Scientist: Which surface does this nanobody cover on its target, a thioredoxin family protein from Hyphomicrobiales?

Target: MVTSVEAYRAALARLSLGYRHALVDIRADWCPPCLHMERAVFPHPSVSPLLEHVALIKVDVTAMDDANRALLGLLRAEGPPTLFVVELASGREQDRTRSVGPTSRRALVRQLQPFARW

Starting binder: QVQLQESGGGLVQAGGSLRLSCAASGTTSIILLMGWYRQAPGKEREFVATITLNRKTNYADSVKGRFTISRDNAKNTVYLQMNSLKPEDTAVYYCAVILSYGHYRLYWGQGTQVTVSS

The predicted pose of the binder on its target:
């Protein structure tokens, strides 16, 4: 999990060695829909195989401290839950991939499918 | 529509103590996170402390051991006990909350002035 701009940029660089895209998952321990997605959506058999081909960057904003708030600013997010897909080489958010608020299993599958196995 | 009313600010000599309060009203939503941030003249607003609904706390390094955050869930009120105050603690202190409604973002109070003289 990453909590700062520096850690986020380091994660992009490290993961770009093995992946083309990543799902950015902005989450917090006090966020009930985040916890539901982690327990029931991400592990689901229709989702977890897609995450073998799309890296997962968990942005942890539990503290809502200055490092968290700076990273939220960089990512243009107000808070959890927020999901979007980035190209790892550039850090660029991919068009029409942003989901704000609770995200269903089917919505997540639709968001990831274009980026899996290519 | 949430309204945050801070109180307890004022002028105090270095080494002294103050207790800030912030009552949240105008919402029926559960308050997932409550916190304090501060802004000195000419500086950016900075994190001081947060407390979750289950009373887990996080503090800025500069205040650890001197400040204590607490909350009264029945009154929707957050407190900041500030001991061993220093001139560097002089700032406007802002109450902030995250509600269990919509996407989870900070709602801000109007601020209360704390001035610590040497």
């Amino acid at each position: 999990m990453v909590t700062s701009v520096e850690a986020y940029r380091a994660a992009l660089a490290r993961l770009s060695l093995g992946y083309r895209h990543a799902l950015v998952d902005i989450r917090a321990d006090w966020c009930p829909p985040c916890l539901h997605m982690e327990r029931a959506v991400f592990p689901h058999p229709s989702v977890s195989p897609l995450l073998e081909h799309v890296a997962l960057i968990k942005v942890d904003v539990t503290a809502m401290d200055d490092a968290n708030r700076a990273l939220l600013g960089l990512l243009r997010a107000e808070g959890p839950p927020t999901l979007f897909v980035v190209e790892l080489a550039s850090g660029r958010e991919q068009d029409r991939t942003r989901s704000v608020g609770p995200t269903s299993r089917r919505a997540l599958v639709r968001q990831l499918q274009p980026f899996a196995r290519w | 529509q949430v309204q945050l009313q801070e109180s307890g600010g004022g002028l105090v000599q270095a080494g002294g103590s103050l207790r800030l309060s912030c009552a949240a009203s105008g919402t029926t939503s559960i308050i997932l996170l409550m916190g304090w941030y501060r802004q000195a003249p000419g500086k950016e607003r900075e994190f001081v402390a947060t407390i979750t609904l289950n009373r887990k706390t996080n503090y800025a390094d500069s205040v650890k051991g001197r400040f204590t955050i607490s909350r009264d869930n029945a009154k929707n009120t957050v407190y900041l006990q500030m001991n061993s105050l220093k001139p560097e603690d002089t700032a406007v202190y802002y109450c902030a909350v995250i509600l269990s409604y919509g996407h989870y973002r900070l709602y801000w109070g109007q601020g209360t002035q704390v001035t610590v003289s040497s």

Colleague: It covers target W30 to P33, a loop and helix from T62 to R69, and loop residues E78 to P81. Numbering is sequential along each chain, not by an antibody scheme. All structures and binding effects here are computed, not measured in a laboratory.

Scientist: With the starting binder as our baseline, would you expect L32I in CDR1 and R105S in CDR3 to loosen its hold?

Colleague: Yes, the predicted hold loosens. Both positions keep their target partners, W30 and E78 respectively, but serine gives up a positive charge beside that glutamate, which may matter.

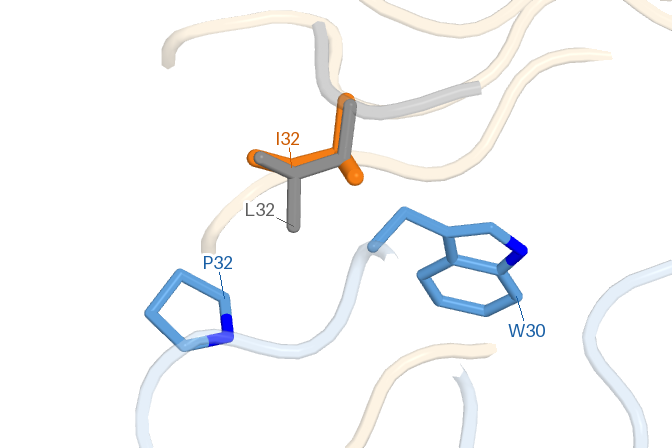
L32I beside target W30 and P32, with the old side chain gray, the new orange and target residues blue. These views use one predicted model apiece and draw its polar contacts as dashes; the text follows the consensus of the predictions, so the two can differ.

Scientist: With N58Y in CDR2 and I98V, H103N and Y104S in CDR3, does the binder become less sticky?

Colleague: Yes, far less in the model, with no reliable placement. Baseline I98 meets target W30 and M64, while Y104 covers W30 to P33 and P80. Shrinking both may remove too much nonpolar surface, but no mutation is isolated.

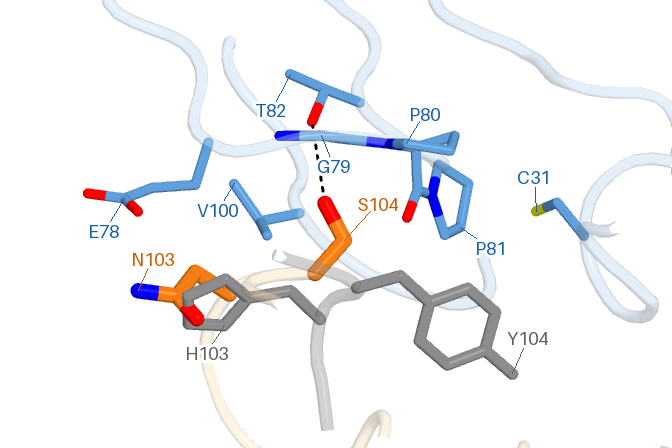
Y104S and H103N near target C31, E78 to T82 and V100.

Scientist: Do T50I in CDR2 and R105N make a weaker binder?

Colleague: Yes, much weaker by prediction, and its position is uncertain. Isoleucine lacks the hydroxyl that lets T50 hydrogen-bond to target A63's backbone, and asparagine lacks arginine's charge. Either loss could hurt.

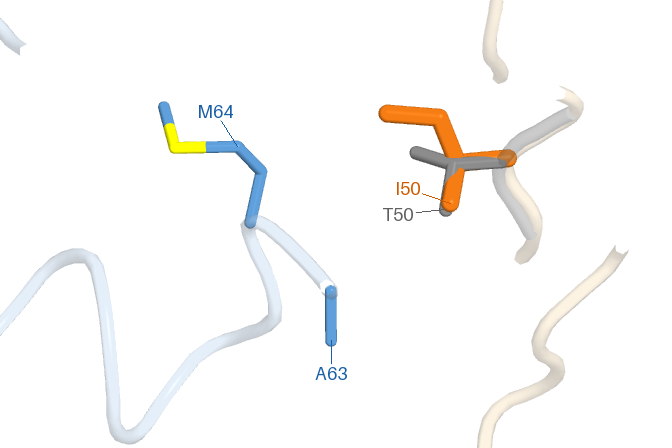
T50I overlaid on the baseline pose, by target A63 and M64.

Scientist: Would N58W with Y104W loosen the hold?

Colleague: No, the computed hold is about unchanged. W58 adds target T62 to its A63 contact, while W104 trades target W30 and C31 for P81. Gains and losses may cancel.

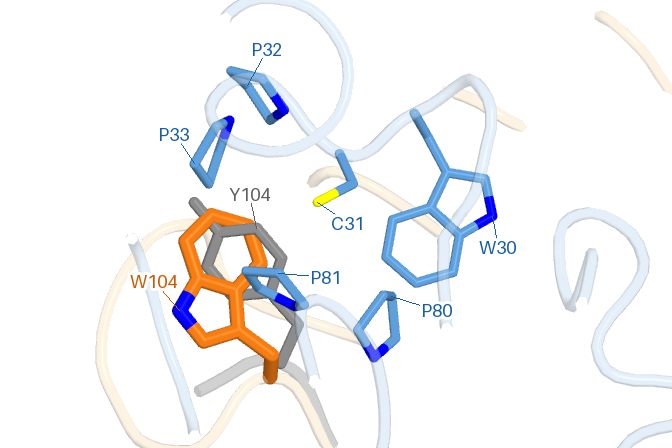
Y104W among target W30 to P33, P80 and P81.

Scientist: Is the design with R105K and L106V, both in CDR3, less sticky?

Colleague: Yes, far less, the model predicts. Lysine keeps the charge and the contact with target E78, but the shorter valine only grazes target M64, where leucine rested. That lost reach is a plausible cause.

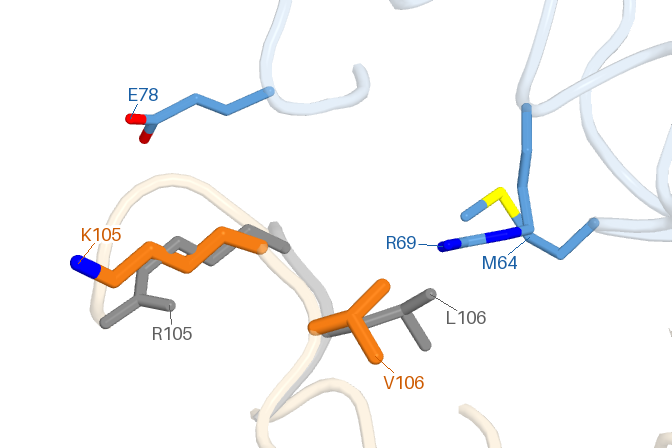
L106V and R105K near target M64, R69 and E78.

Scientist: Do N58I and R105H weaken binding?

Colleague: No, predicted binding stays about level. I58 touches target T62 as well as A63, and H105 still meets target E78. Arginine seems replaceable in this combination.

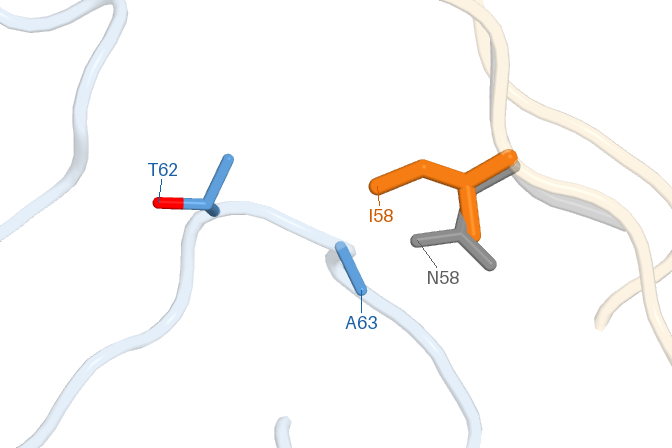
N58I beside target T62 and A63.

Scientist: Would you expect L33F in CDR1, with Y104R, to loosen the grip?

Colleague: Yes, greatly, and the model cannot settle on a pose. Baseline L33 sits against target W30 and M64, where a ring may crowd. Arginine also brings charge to tyrosine's largely nonpolar patch.

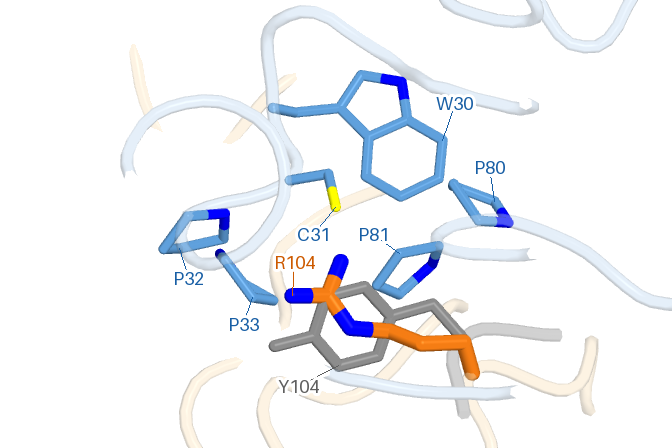
Y104R overlaid on the baseline pose, by target W30 to P33, P80 and P81.

Scientist: What about S29A in CDR1, with N58Y, H103N and Y104A? Less sticky?

Colleague: No, about equally sticky by prediction. Position 29 makes no lasting contact, Y58 adds target T62, and N103 brushes target E78. A104 lies against target W30, G79 and P80, so the tyrosine ring appears dispensable here.

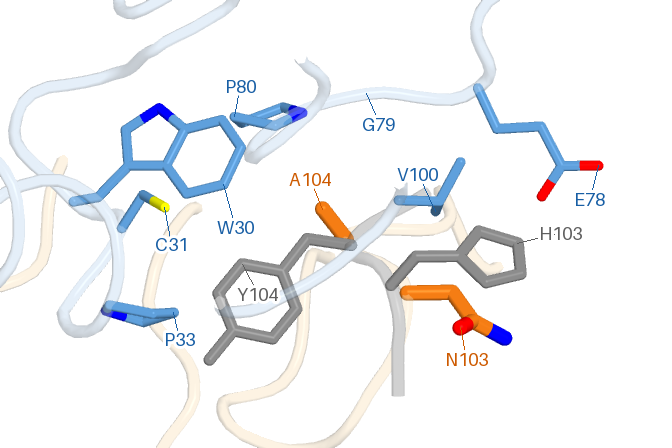
Y104A and H103N near target W30, C31, P33, E78 to P80 and V100.

Scientist: Do L32A, N58D, Y104R and R105N make a weaker binder?

Colleague: Yes, far weaker in the model, with no dependable pose. Alanine trims the side chain against target W30, and the rest alter charges beside target A63, P80 and E78. Both designs with Y104R fare badly, though it never comes alone.

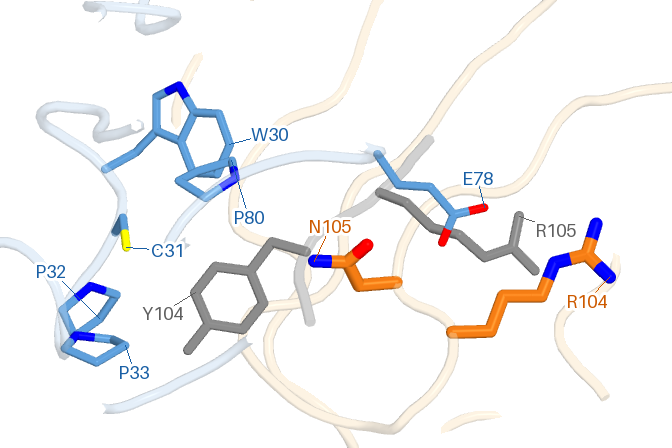
Y104R and R105N overlaid on the baseline pose, by target W30 to P33, E78 and P80.

Scientist: Would L33G with N58I loosen the hold?

Colleague: Yes, the predicted hold drops sharply and placement becomes uncertain. Since N58I is tolerated alongside R105H, suspicion falls on glycine, which leaves no side chain against target W30 and M64.

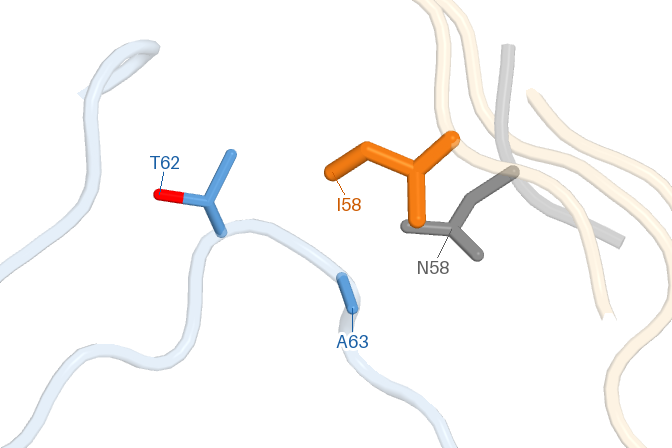
N58I beside target T62 and A63.

Scientist: With L33M and N58R, is the binder less sticky?

Colleague: Yes, the model makes it less sticky. R58 forms salt bridges with target D29 and D60, though near the like-charged R27. The binder shifts, M33 misses target M64, and framework Y37 moves its hydrogen bond from target M64 to A63. The salt bridges apparently fail to compensate.

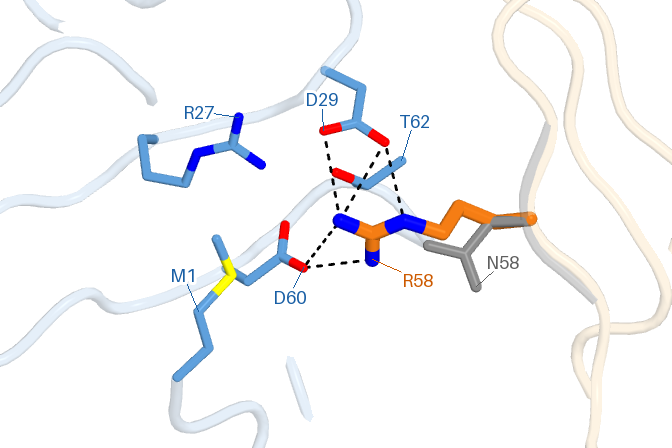
N58R near target M1, R27, D29, D60 and T62, with the old binder overlaid on the new pose.

Scientist: Do T52W in CDR2 and H103F weaken binding?

Colleague: Yes, predicted binding is far weaker, with no trustworthy arrangement. Baseline T52 already touches target W30, so tryptophan may not fit. Phenylalanine also removes polar atoms near target E78.

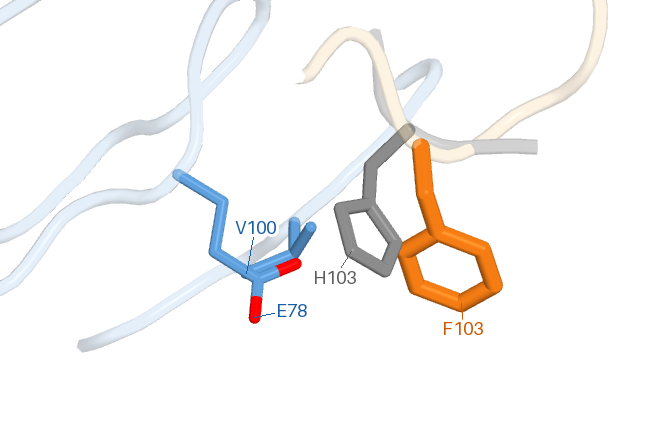
H103F near target E78 and V100.

Scientist: Would S29F, L32I, I98A and H103S loosen the hold?

Colleague: No, it is expected to stay about the same. A98 loses target M64, I32 gains target P32, S103 skims more of the target's E78 loop, and F29 finds no steady partner. This tolerance of L32I points tentatively to R105S in the first design.

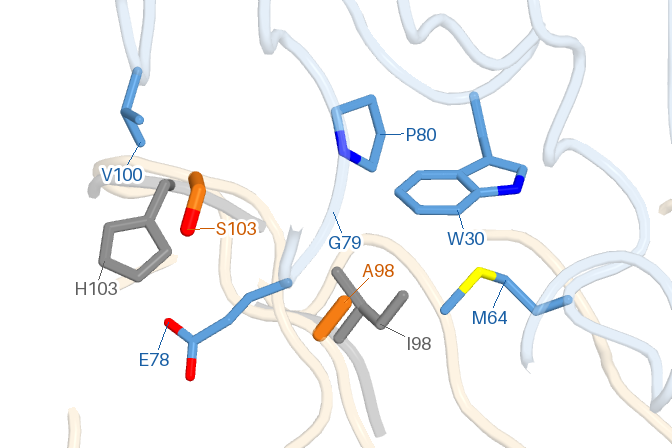
H103S and I98A near target W30, M64, E78 to P80 and V100.

Scientist: Is the binder less sticky with L32K, L33M, I98Y and L106I?

Colleague: Yes, far less by prediction, and it cannot be placed reliably. All four original side chains touch target W30, M64 or both. Added charge, bulk and altered branching probably spoil that hydrophobic fit.

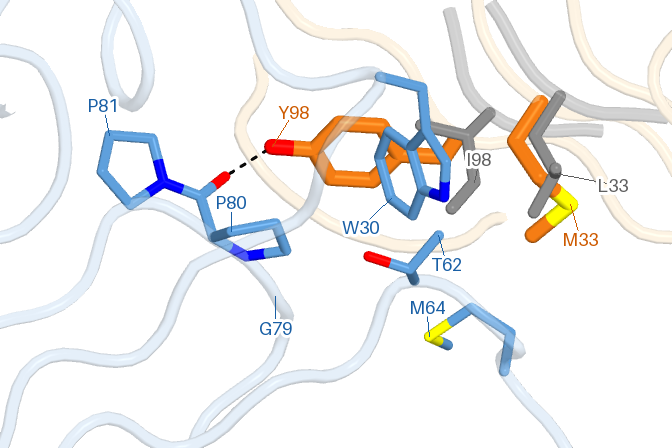
I98Y and L33M near target W30, T62, M64 and G79 to P81.

Scientist: Do T52S and Y104S make a weaker binder?

Colleague: No, a stronger one by prediction, and it becomes the baseline. S52 still touches target W30. S104 gives up tyrosine's broad contact but hydrogen-bonds to the backbone of target G79, through its own backbone, and of P80. Binder R105 gains a salt bridge with target E78. CDR3 may settle closer, though Y104S also appears in the much poorer second design, so context seems important.

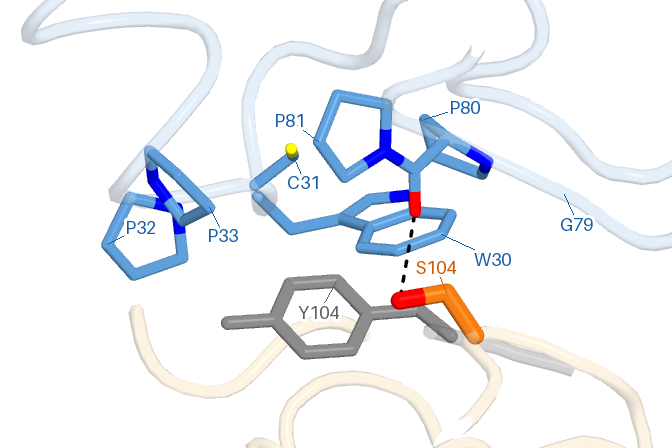
Y104S among target W30 to P33 and G79 to P81.

Scientist: Would Y101Q, G102A, H103N and S104M, all in CDR3, loosen this new baseline's hold?

Colleague: No, the predicted hold tightens, and these mutations carry forward too. M104 trades serine's hydrogen bonds for contact with target W30, C31, P33 and P80, a nonpolar patch suited to a flexible thioether. N103 hydrogen-bonds to target E78, which histidine only brushed. A102 grazes target P81, V100 and G101, while Q101 has no steady partner. The credit cannot be divided.

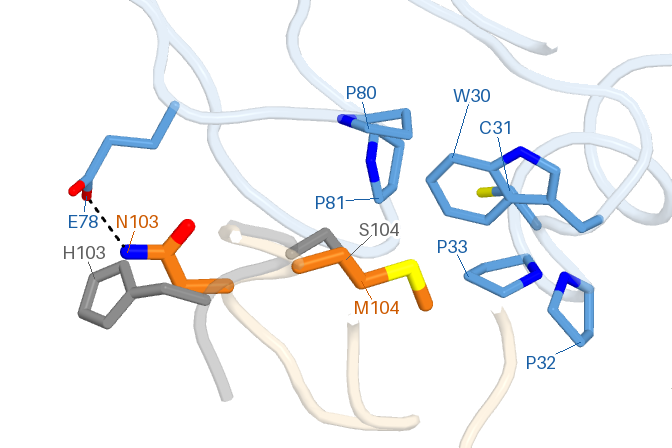
S104M and H103N near target W30 to P33, E78, P80 and P81.

Scientist: With L33I and S52D, does the binder become less sticky?

Colleague: Yes, far less in the model, which finds no convincing pose. Isoleucine branches differently against target W30 and M64, and aspartate puts charge beside that tryptophan. Either could disrupt the fit.

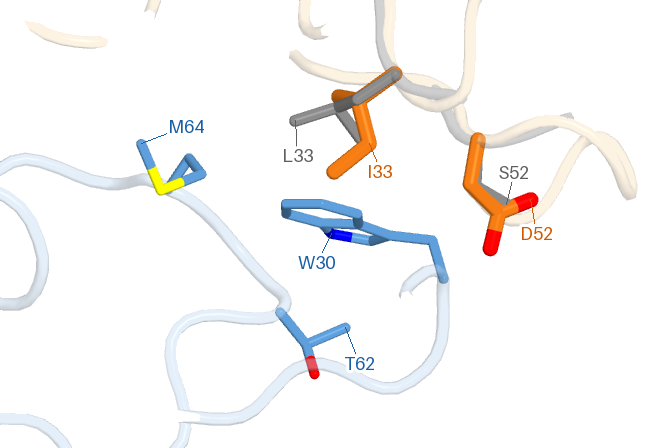
L33I and S52D overlaid on the baseline pose, by target W30, T62 and M64.

Scientist: Which design is best overall?

Colleague: The one carrying T52S, Y101Q, G102A, H103N and Y104M. Its predicted binding is far better than at the start, with a confidently modelled interface.

Final binder: QVQLQESGGGLVQAGGSLRLSCAASGTTSIILLMGWYRQAPGKEREFVATISLNRKTNYADSVKGRFTISRDNAKNTVYLQMNSLKPEDTAVYYCAVILSQANMRLYWGQGTQVTVSS

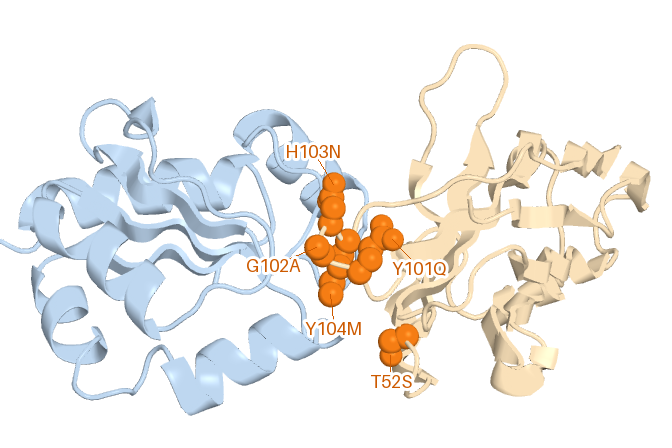
The final complex, with the target pale blue, the binder pale orange and mutated side chains as orange spheres.

Scientist: So what does this target want from a binder?

Colleague: The predictions favor hydrophobic cover for target W30 and M64 from binder L32, L33, I98 and L106, with a small, uncharged residue at 52. Every design replacing L33 does worse, though always alongside other mutations.

In CDR3, the favored combination is methionine at 104 against the target's prolines, with N103 and R105 as polar partners for target E78. Binder Y37, F47 and T50 supply hydrogen bonds along target A63 to D66, and W108 rests against target R69. Position 58 tolerates several uncharged side chains.

The predictions argue against charge at binder positions 32, 52, 58 and 104, bulky rings at 33, 52 and 98, and losing the hydroxyl at 50 or the reach of L106. Those cautions are inferences from grouped mutations.